# Mutating a minibinder against a histidine kinase/HSP90-like ATPase domain

The target is a histidine kinase/HSP90-like ATPase domain-containing protein, and the sequence here may be one domain of it. Its binding site is mostly helical, with a few loop residues, and mixes hydrophobic, polar and charged side chains.

Target sequence: MSTARQTRPADGTGVRSAAGARAHAEATVRARWDSEGRTPHQQDMIDLSLVVSELVTNAILHGGGLAGFEVRTTGEGVRISVHDHSDVIPEAAGGTGELPAVHRGSGYGWPLVIRLARDIDVRRRPGGGKTVSVLVPLRDAPA

The starting design is a 64-residue minibinder that meets the site with two helices.

Starting sequence: MSERIRETLRELTRRMRRDLRKLEEVLERPPSEDADREIAKALYRIEEDAEQIDEIIRKWRRSQ

The predicted pose of the binder on its target:
């Protein structure tokens, strides 16, 4: 196989803020890309940071707090999973990739997430709360 | 600076403007614990938007 796929999620233990989550996600991606002699595309890393900030901010401000944060590199980019404490599922977020009209309330940035990420999945957690998971595509930087 | 990075910065600026309008709206309501929470949320988002803008600009300047 020409590209090894990452099968274990990176553990974000200790992440407590959007800024910490951005730093953790960037470090995880750069470490993996560096280990393979690759450099991630600059704009895609910016997009990753935007998506991470939006998801973590939503968990903190609207999800009853950040319960967990995971980063998993894949063959297509990186999967971000954010766990929170709210069982409330936005109605159109159930894995369709398309959401209803802009959700009311400051801080909900679903339009940005929809534009920059793929495979958006929202599921209730066993024991309470929910997980929001998205795939952010990452290209390699030009040679 | 690439046009894509400029578009990203414009989007963050538009978000800050929306968050400021939300703050102004909440400040027009009578004081309450709910209003205080909404103020704190709007400030949190404004600070996050500003930090992201600053990070993007700093990274861009270092690549010069």
């Amino acid at each position: 196989m020409s590209t090894a796929r990452q099968t274990r999620p990176a553990d974000g233990t200790g992440v407590r803020s959007a800024a910490g989550a951005r730093a953790h996600a960037e470090a995880t991606v750069r470490a993996r890309w560096d280990s393979e002699g690759r450099t991630p595309h600059q704009q895609d890393m910016i997009d990753l940071s935007l998506v991470v900030s939006e998801l973590v901010t939503n968990a903190i401000l609207h999800g009853g707090g950040l319960a967990g944060f995971e980063v998993r590199t894949t063959g297509e980019g990186v999967r971000i999973s954010v766990h929170d404490h709210s069982d409330v599922i936005p109605e159109a977020a159930g894995g369709t990739g398309e959401l209803p009209a802009v959700h009311r309330g400051s801080g909900y940035g679903w339009p940005l997430v929809i534009r920059l990420a793929r495979d958006i999945d929202v599921r209730r957690r066993p024991g309470g709360g929910k997980t929001v998971s998205v795939l952010v595509p990452l290209r390699d930087a030009p040679a | 600076m690439s046009e894509r990075i400029r578009e990203t910065l414009r989007e963050l600026t538009r978000r800050m403007r929306r968050d400021l309008r939300k703050l102004e709206e909440v400040l027009e309501r009578p004081p309450s614990e709910d209003a205080d929470r909404e103020i704190a949320k709007a400030l949190y988002r404004i600070e996050e938007d500003a930090e992201q803008i600053d990070e993007i600009i700093r990274k861009w300047r270092r690549s010069q």

All structures and binding outcomes here are computed predictions, and none comes from an experiment. Each mutant is made from the running best, initially the starting design, and compared with it.

## Arginine 10 to leucine, alanine 42 to leucine, glutamine 52 to methionine

Binder Arg10 and Ala42 make no lasting target contact, while Gln52, in the second helix, rests against target Arg22 and hydrogen-bonds to Ser53. The mutant is about equal as a predicted binder and is not kept. Binder Met52 lies against target Arg22, Ser49, Leu50 and Ser53, so broader packing may offset the lost hydrogen bond.

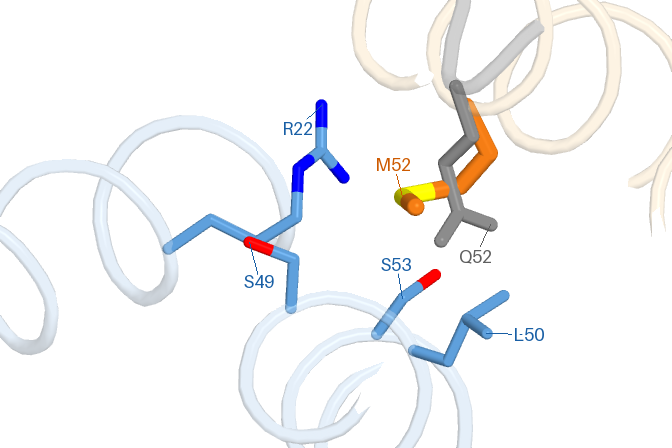
Glutamine 52 (gray) to methionine (orange), with target Arg22, Ser49, Leu50 and Ser53 in blue. In every panel, a dashed line is a polar contact in that particular model; a bond that most other predictions lack is treated as absent in the text.

## Leucine 12 to valine, arginine 15 to histidine, arginine 45 to lysine

In the binder's first helix, Leu12 touches target Leu50 and Arg15 forms a salt bridge with target Glu54. In its second, Arg45 lies across target Thr57 and Leu61. The result is a poorer predicted binder. Binder Val12 only grazes Leu50, His15 trades the salt bridge for contact with target Tyr108, and Lys45 keeps only Leu61. Shorter reach at any of these positions could be responsible.

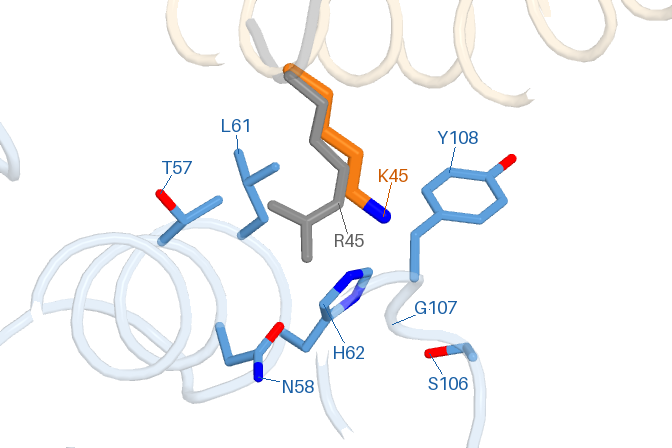
Arginine 45 to lysine, near target Thr57, Leu61 and His62.

## Arginine 45 to glutamine, glutamate 48 to lysine, glutamate 55 to tyrosine

Binder Arg45 contacts target Thr57 and Leu61. Both binder glutamates pair with target Arg22, and Glu48 also touches target Ala18. This mutant is a far poorer predicted binder. Binder Gln45 loses Thr57, Lys48 turns to target Glu54, and Tyr55 hydrogen-bonds to target Glu26. Taking acidic partners from Arg22 probably adds to the cost of replacing Arg45.

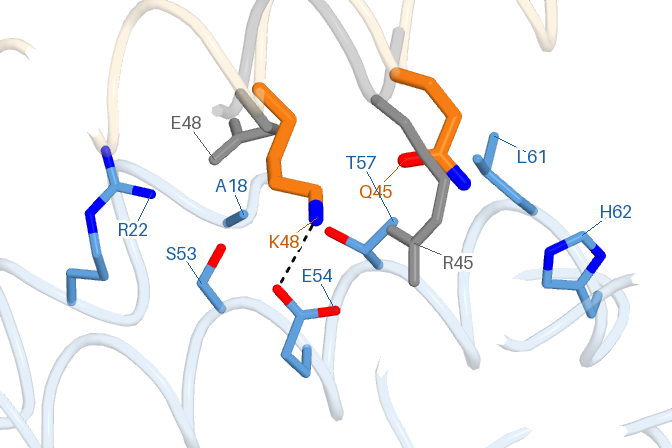
Glutamate 48 to lysine and arginine 45 to glutamine, with target Arg22, Glu54, Thr57 and Leu61.

## Threonine 8 to serine, arginine 15 to histidine, glutamine 52 to tryptophan

Binder Thr8 touches target Leu50, Arg15 pairs with target Glu54, and Gln52 meets target Arg22 and Ser53. The mutations give a much poorer predicted binder. Binder Ser8 now meets target Ile46, His15 hydrogen-bonds to Glu54, and Trp52 covers target Arg22, Ser49, Leu50 and Ser53. Binder Arg4, Ile5 and Leu12 all lose contacts, perhaps because the bulky ring displaces the first helix.

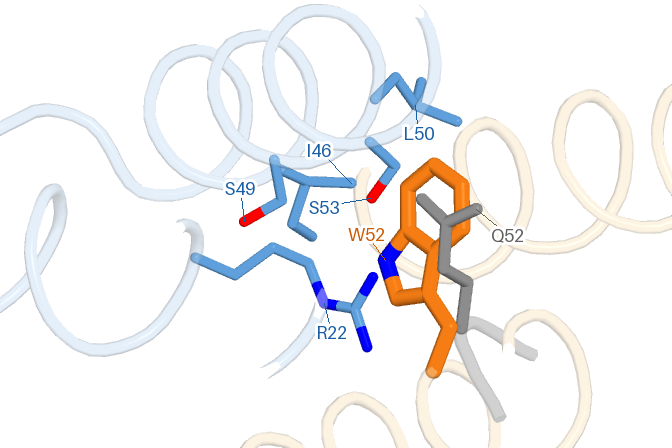
Glutamine 52 to tryptophan, with target Arg22, Ile46, Ser49, Leu50 and Ser53.

## Arginine 45 to proline

Binder Arg45, which lies on target Thr57 and Leu61, changes alone. Proline makes the design a poorer predicted binder. Pro45 touches only Leu61, and binder Lys41 loses its own contact with that residue. The cost may reflect both the missing long side chain and proline's tendency to distort helices.

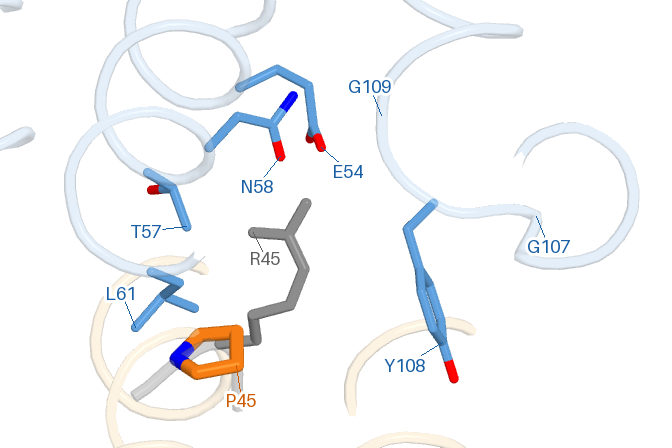
Arginine 45 to proline, near target Thr57, Asn58 and Leu61.

## Lysine 59 to arginine

Binder Lys59, late in the second helix, forms a salt bridge with target Glu26. Predicted binding is essentially unchanged, and the running best stands. Arg59 keeps the bridge and adds hydrogen bonds with target Gln42 and Ser49, but its approach to the positively charged target Arg30 may cancel the benefit.

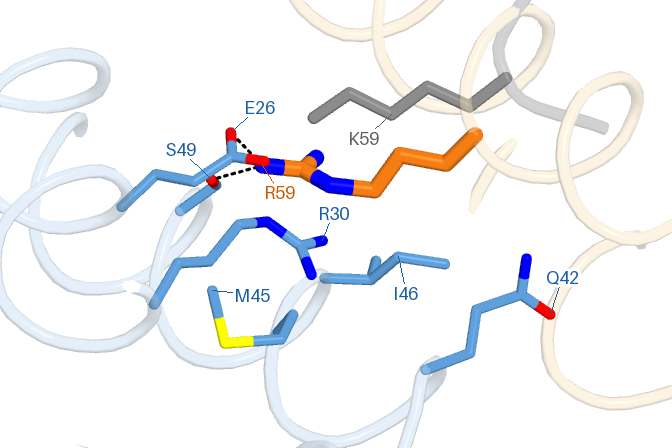
Lysine 59 to arginine, with target Glu26, Arg30, Gln42 and Ser49.

## Arginine 15 to lysine

Binder Arg15 pairs with target Glu54. With lysine there, the mutant is a better predicted binder and becomes the running best. Lys15 makes the same salt bridge, while binder Arg4 loses its bridge to target Asp47. The gain belongs to this mutation, but the contacts do not explain it.

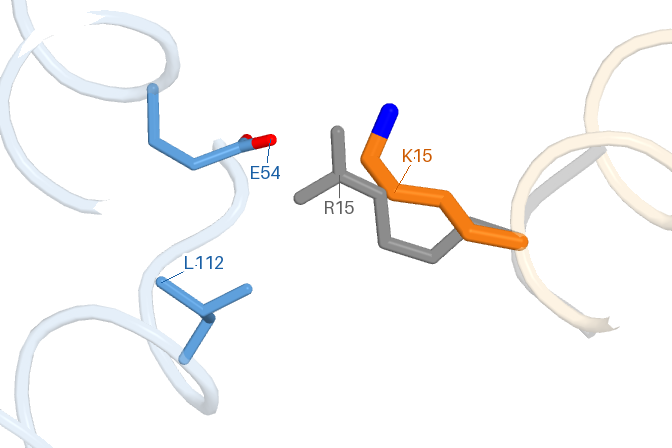
Arginine 15 to lysine, with target Glu54 and Leu112.

## Lysine 15 to arginine, tyrosine 44 to isoleucine, glutamine 52 to methionine

Binder Lys15 pairs with target Glu54, and Gln52 meets target Arg22 and Ser53. Binder Tyr44 covers target Thr57, Ile60 and Leu61 and hydrogen-bonds to the backbone of Ala18. A far poorer predicted binder results. Arg15 keeps the bridge and Met52 packs broadly, but Ile44 has no stable target contact. Losing the aromatic ring probably compounds the cost of undoing Lys15.

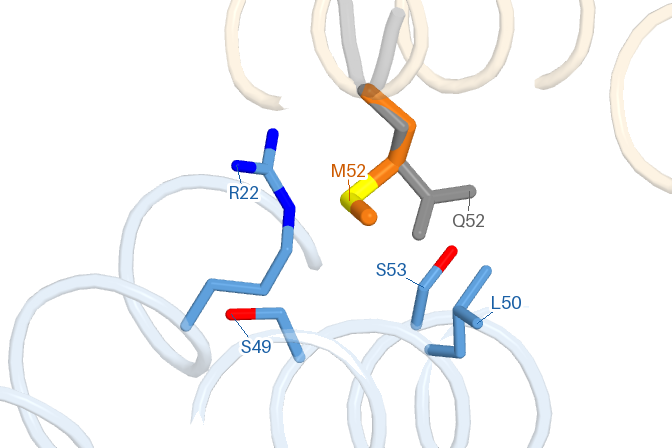
Glutamine 52 to methionine, beside target Arg22, Ser49, Leu50 and Ser53.

## Glutamate 11 to aspartate, arginine 45 to valine, glutamate 48 to arginine

Binder Glu11 pairs with target Arg115, and Glu48 with target Arg22. In the running best, binder Arg45 touches target Leu61 and hydrogen-bonds to His62 and the Gly107 backbone. The mutant is a much poorer predicted binder, and it shifts on the target. Asp11 keeps its bridge, but Val45 retains only Leu61 and Arg48 hardly reaches the surface. Lost hydrogen bonds and repulsion from Arg22 are plausible causes.

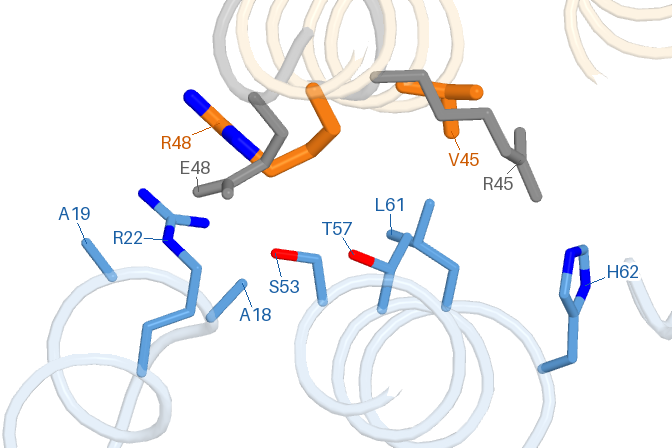
Arginine 45 to valine and glutamate 48 to arginine, with target Ala18, Arg22, Leu61 and His62.

## Lysine 22 to arginine, arginine 45 to proline, lysine 59 to glutamate

Binder Lys22 brushes target Gly105 and Gly107, Arg45 engages target Leu61, His62 and Gly107, and Lys59 pairs with target Glu26. Together the mutations make a poorer predicted binder. The binder's new Arg22 reaches target Tyr108, but Pro45 keeps only Leu61 and Glu59 loses the salt bridge. Proline, already unfavorable alone, may be explanation enough.

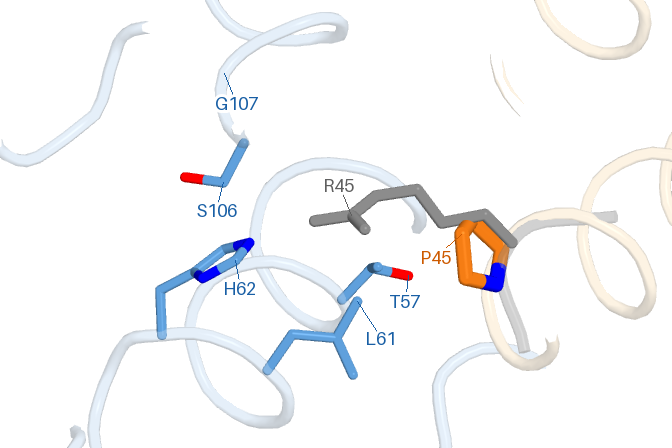
Arginine 45 to proline, with target Leu61, His62 and Gly107.

## Threonine 8 to serine, glutamate 11 to leucine, lysine 41 to glutamine

Binder Thr8 hydrogen-bonds to target Gln43, Glu11 pairs with target Arg115, and Lys41 touches target Leu61. This combination is a poorer predicted binder. Ser8 and Gln41 keep those partners, whereas Leu11 exchanges the salt bridge for contact with target Leu112. The missing charge pair is the likeliest cause, though it is not tested alone.

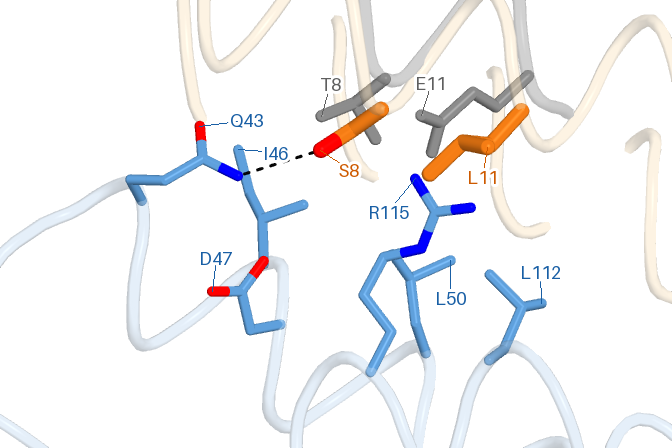
Threonine 8 to serine and glutamate 11 to leucine, with target Gln43, Leu112 and Arg115.

## Aspartate 19 to asparagine, glutamine 52 to leucine, lysine 59 to methionine

Binder Asp19 has no regular partner, Gln52 meets target Arg22 and Ser53, and Lys59 pairs with target Glu26. The mutant is a better predicted binder, and all three mutations carry forward. Asn19 stays clear of the target, Leu52 nestles against target Arg22, Ser49 and Leu50, and Met59 touches target Ile46 and makes a backbone hydrogen bond with Gln42. Added hydrophobic packing may outweigh the polar contacts given up.

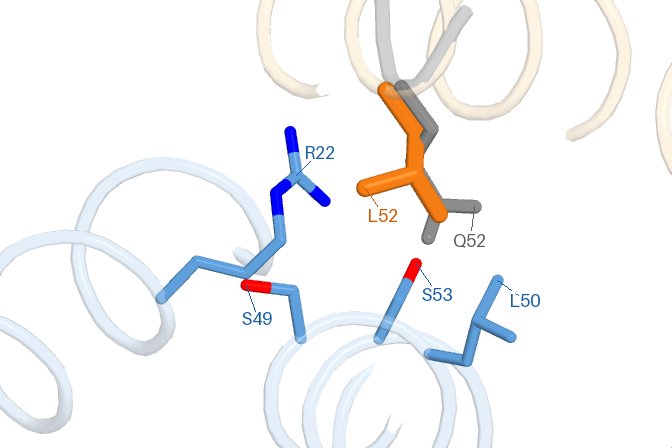
Glutamine 52 to leucine, with target Arg22, Ser49, Leu50 and Ser53.

## Glutamate 11 to threonine, glutamate 51 to tryptophan, tryptophan 60 to histidine

Binder Glu11 pairs with target Arg115, while Glu51 only skims target Ala19 and Arg22, and Trp60 grazes target Gln42. The outcome is a poorer predicted binder. Trp51 settles on Ala19 and His60 remains peripheral, but Thr11 loses contact and binder Leu12 leaves target Leu50. This again suggests that the bridge to Arg115 matters.

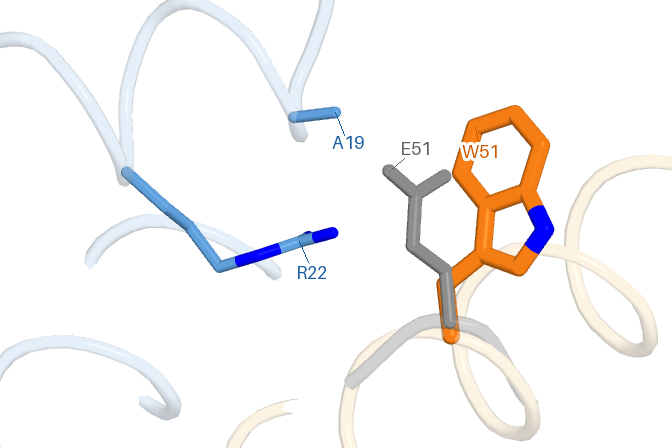
Glutamate 51 to tryptophan, with target Ala19 and Arg22.

## Threonine 13 to isoleucine, glutamate 48 to aspartate, methionine 59 to arginine

Binder Thr13 has no consistent target contact, Glu48 meets target Ala18 and Arg22, and Met59 meets target Gln42 and Ile46. As a predicted binder the mutant is roughly level with the running best, which stays. Ile13 gains no partner, and Asp48 still pairs with Arg22. Arg59 bridges to target Glu26 while binder Arg62 loses that same bridge, so the exchanges may balance.

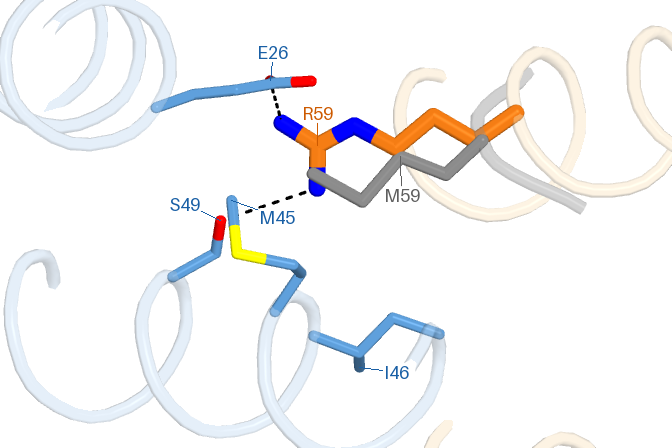
Methionine 59 to arginine, with target Glu26, Met45, Ile46 and Ser49.

## Lysine 15 to arginine, tyrosine 44 to isoleucine, leucine 52 to methionine

Binder Lys15 pairs with target Glu54, Tyr44 covers target Thr57, Ile60 and Leu61, and Leu52 lies on target Arg22, Ser49 and Leu50. These mutations yield a poorer predicted binder. Arg15 keeps the bridge and Met52 adds target Ser53, but Ile44 reaches only Leu61, and binder Arg45 loses its hydrogen bond to target His62. Reduced packing at position 44 and the return to Arg15 probably both contribute.

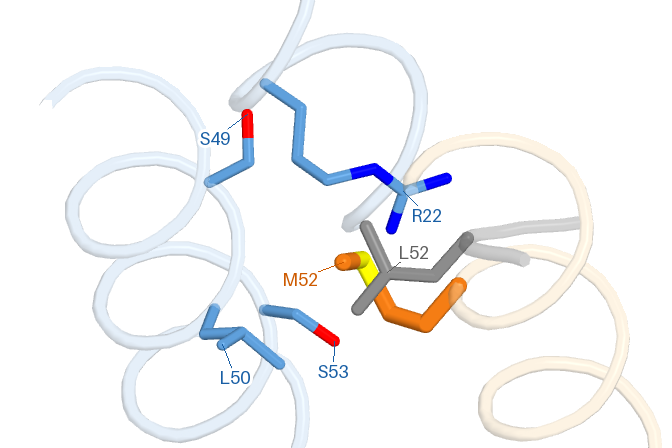
Leucine 52 to methionine, with target Arg22, Ser49, Leu50 and Ser53.

## Isoleucine 5 to glutamate, threonine 8 to serine, glutamate 48 to asparagine

Binder Ile5 touches target Ile46, Thr8 touches target Leu50, and Glu48 contacts target Ala18 and pairs with Arg22. The mutant is a better predicted binder and takes over as the running best. Glu5 keeps Ile46 and adds a backbone hydrogen bond with target Gln43, to which Ser8 also bonds. Asn48 hydrogen-bonds to target Arg22, Ser53 and Thr57. This network may more than replace the salt bridge, although no single mutation can be credited.

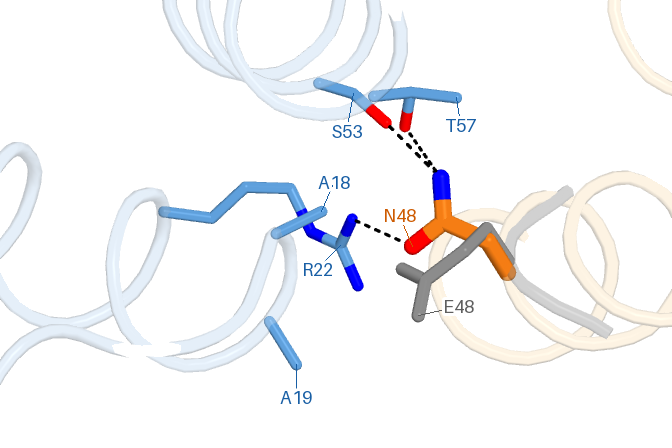
Glutamate 48 to asparagine, with target Arg22, Ser53 and Thr57.

## The final design

The overall best is a far better predicted binder than the starting design. It carries the new binder residues Glu5, Ser8, Lys15, Asn19, Asn48, Leu52 and Met59.

Final sequence: MSERERESLRELTRKMRRNLRKLEEVLERPPSEDADREIAKALYRIENDAELIDEIIRMWRRSQ

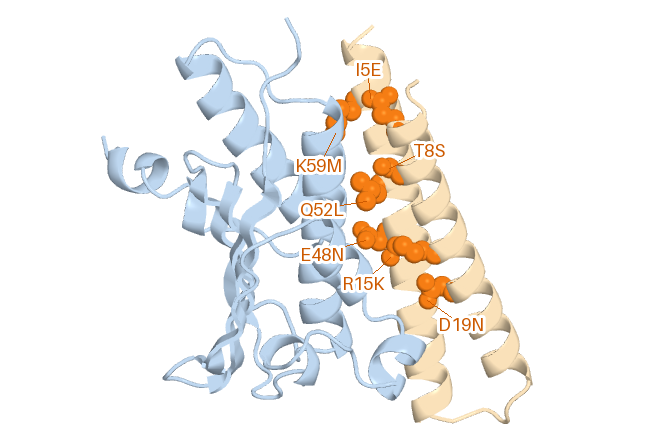
The final complex, with the target pale blue, the binder pale orange and the side chains that differ from the start as orange spheres.

## What this target wants from a binder

On the binder's first helix, the predictions favor complementary charges: an acid at position 11 for target Arg115, and lysine over arginine at 15 for target Glu54. Binder Leu12 supplies packing against target Leu50, and polar residues at 5 and 8 are compatible with the surface around target Gln43.

On the second helix, they favor tyrosine at 44 over target Thr57, Ile60 and Leu61. They also favor arginine at 45, which in the final design reaches target Glu54, Asn58, His62 and Gly107. Position 48 suits asparagine or an acid facing target Arg22. Leucine at 52 and methionine at 59 fit along the target helix running from Gln42 through Leu50.

The predictions argue against proline or other shorter replacements for binder Arg45, isoleucine at 44, a positive charge at 48, tryptophan at 52 and removing the acid at 11. Apart from lysine at 15 and proline at 45, these preferences are inferred from mutations made in combination.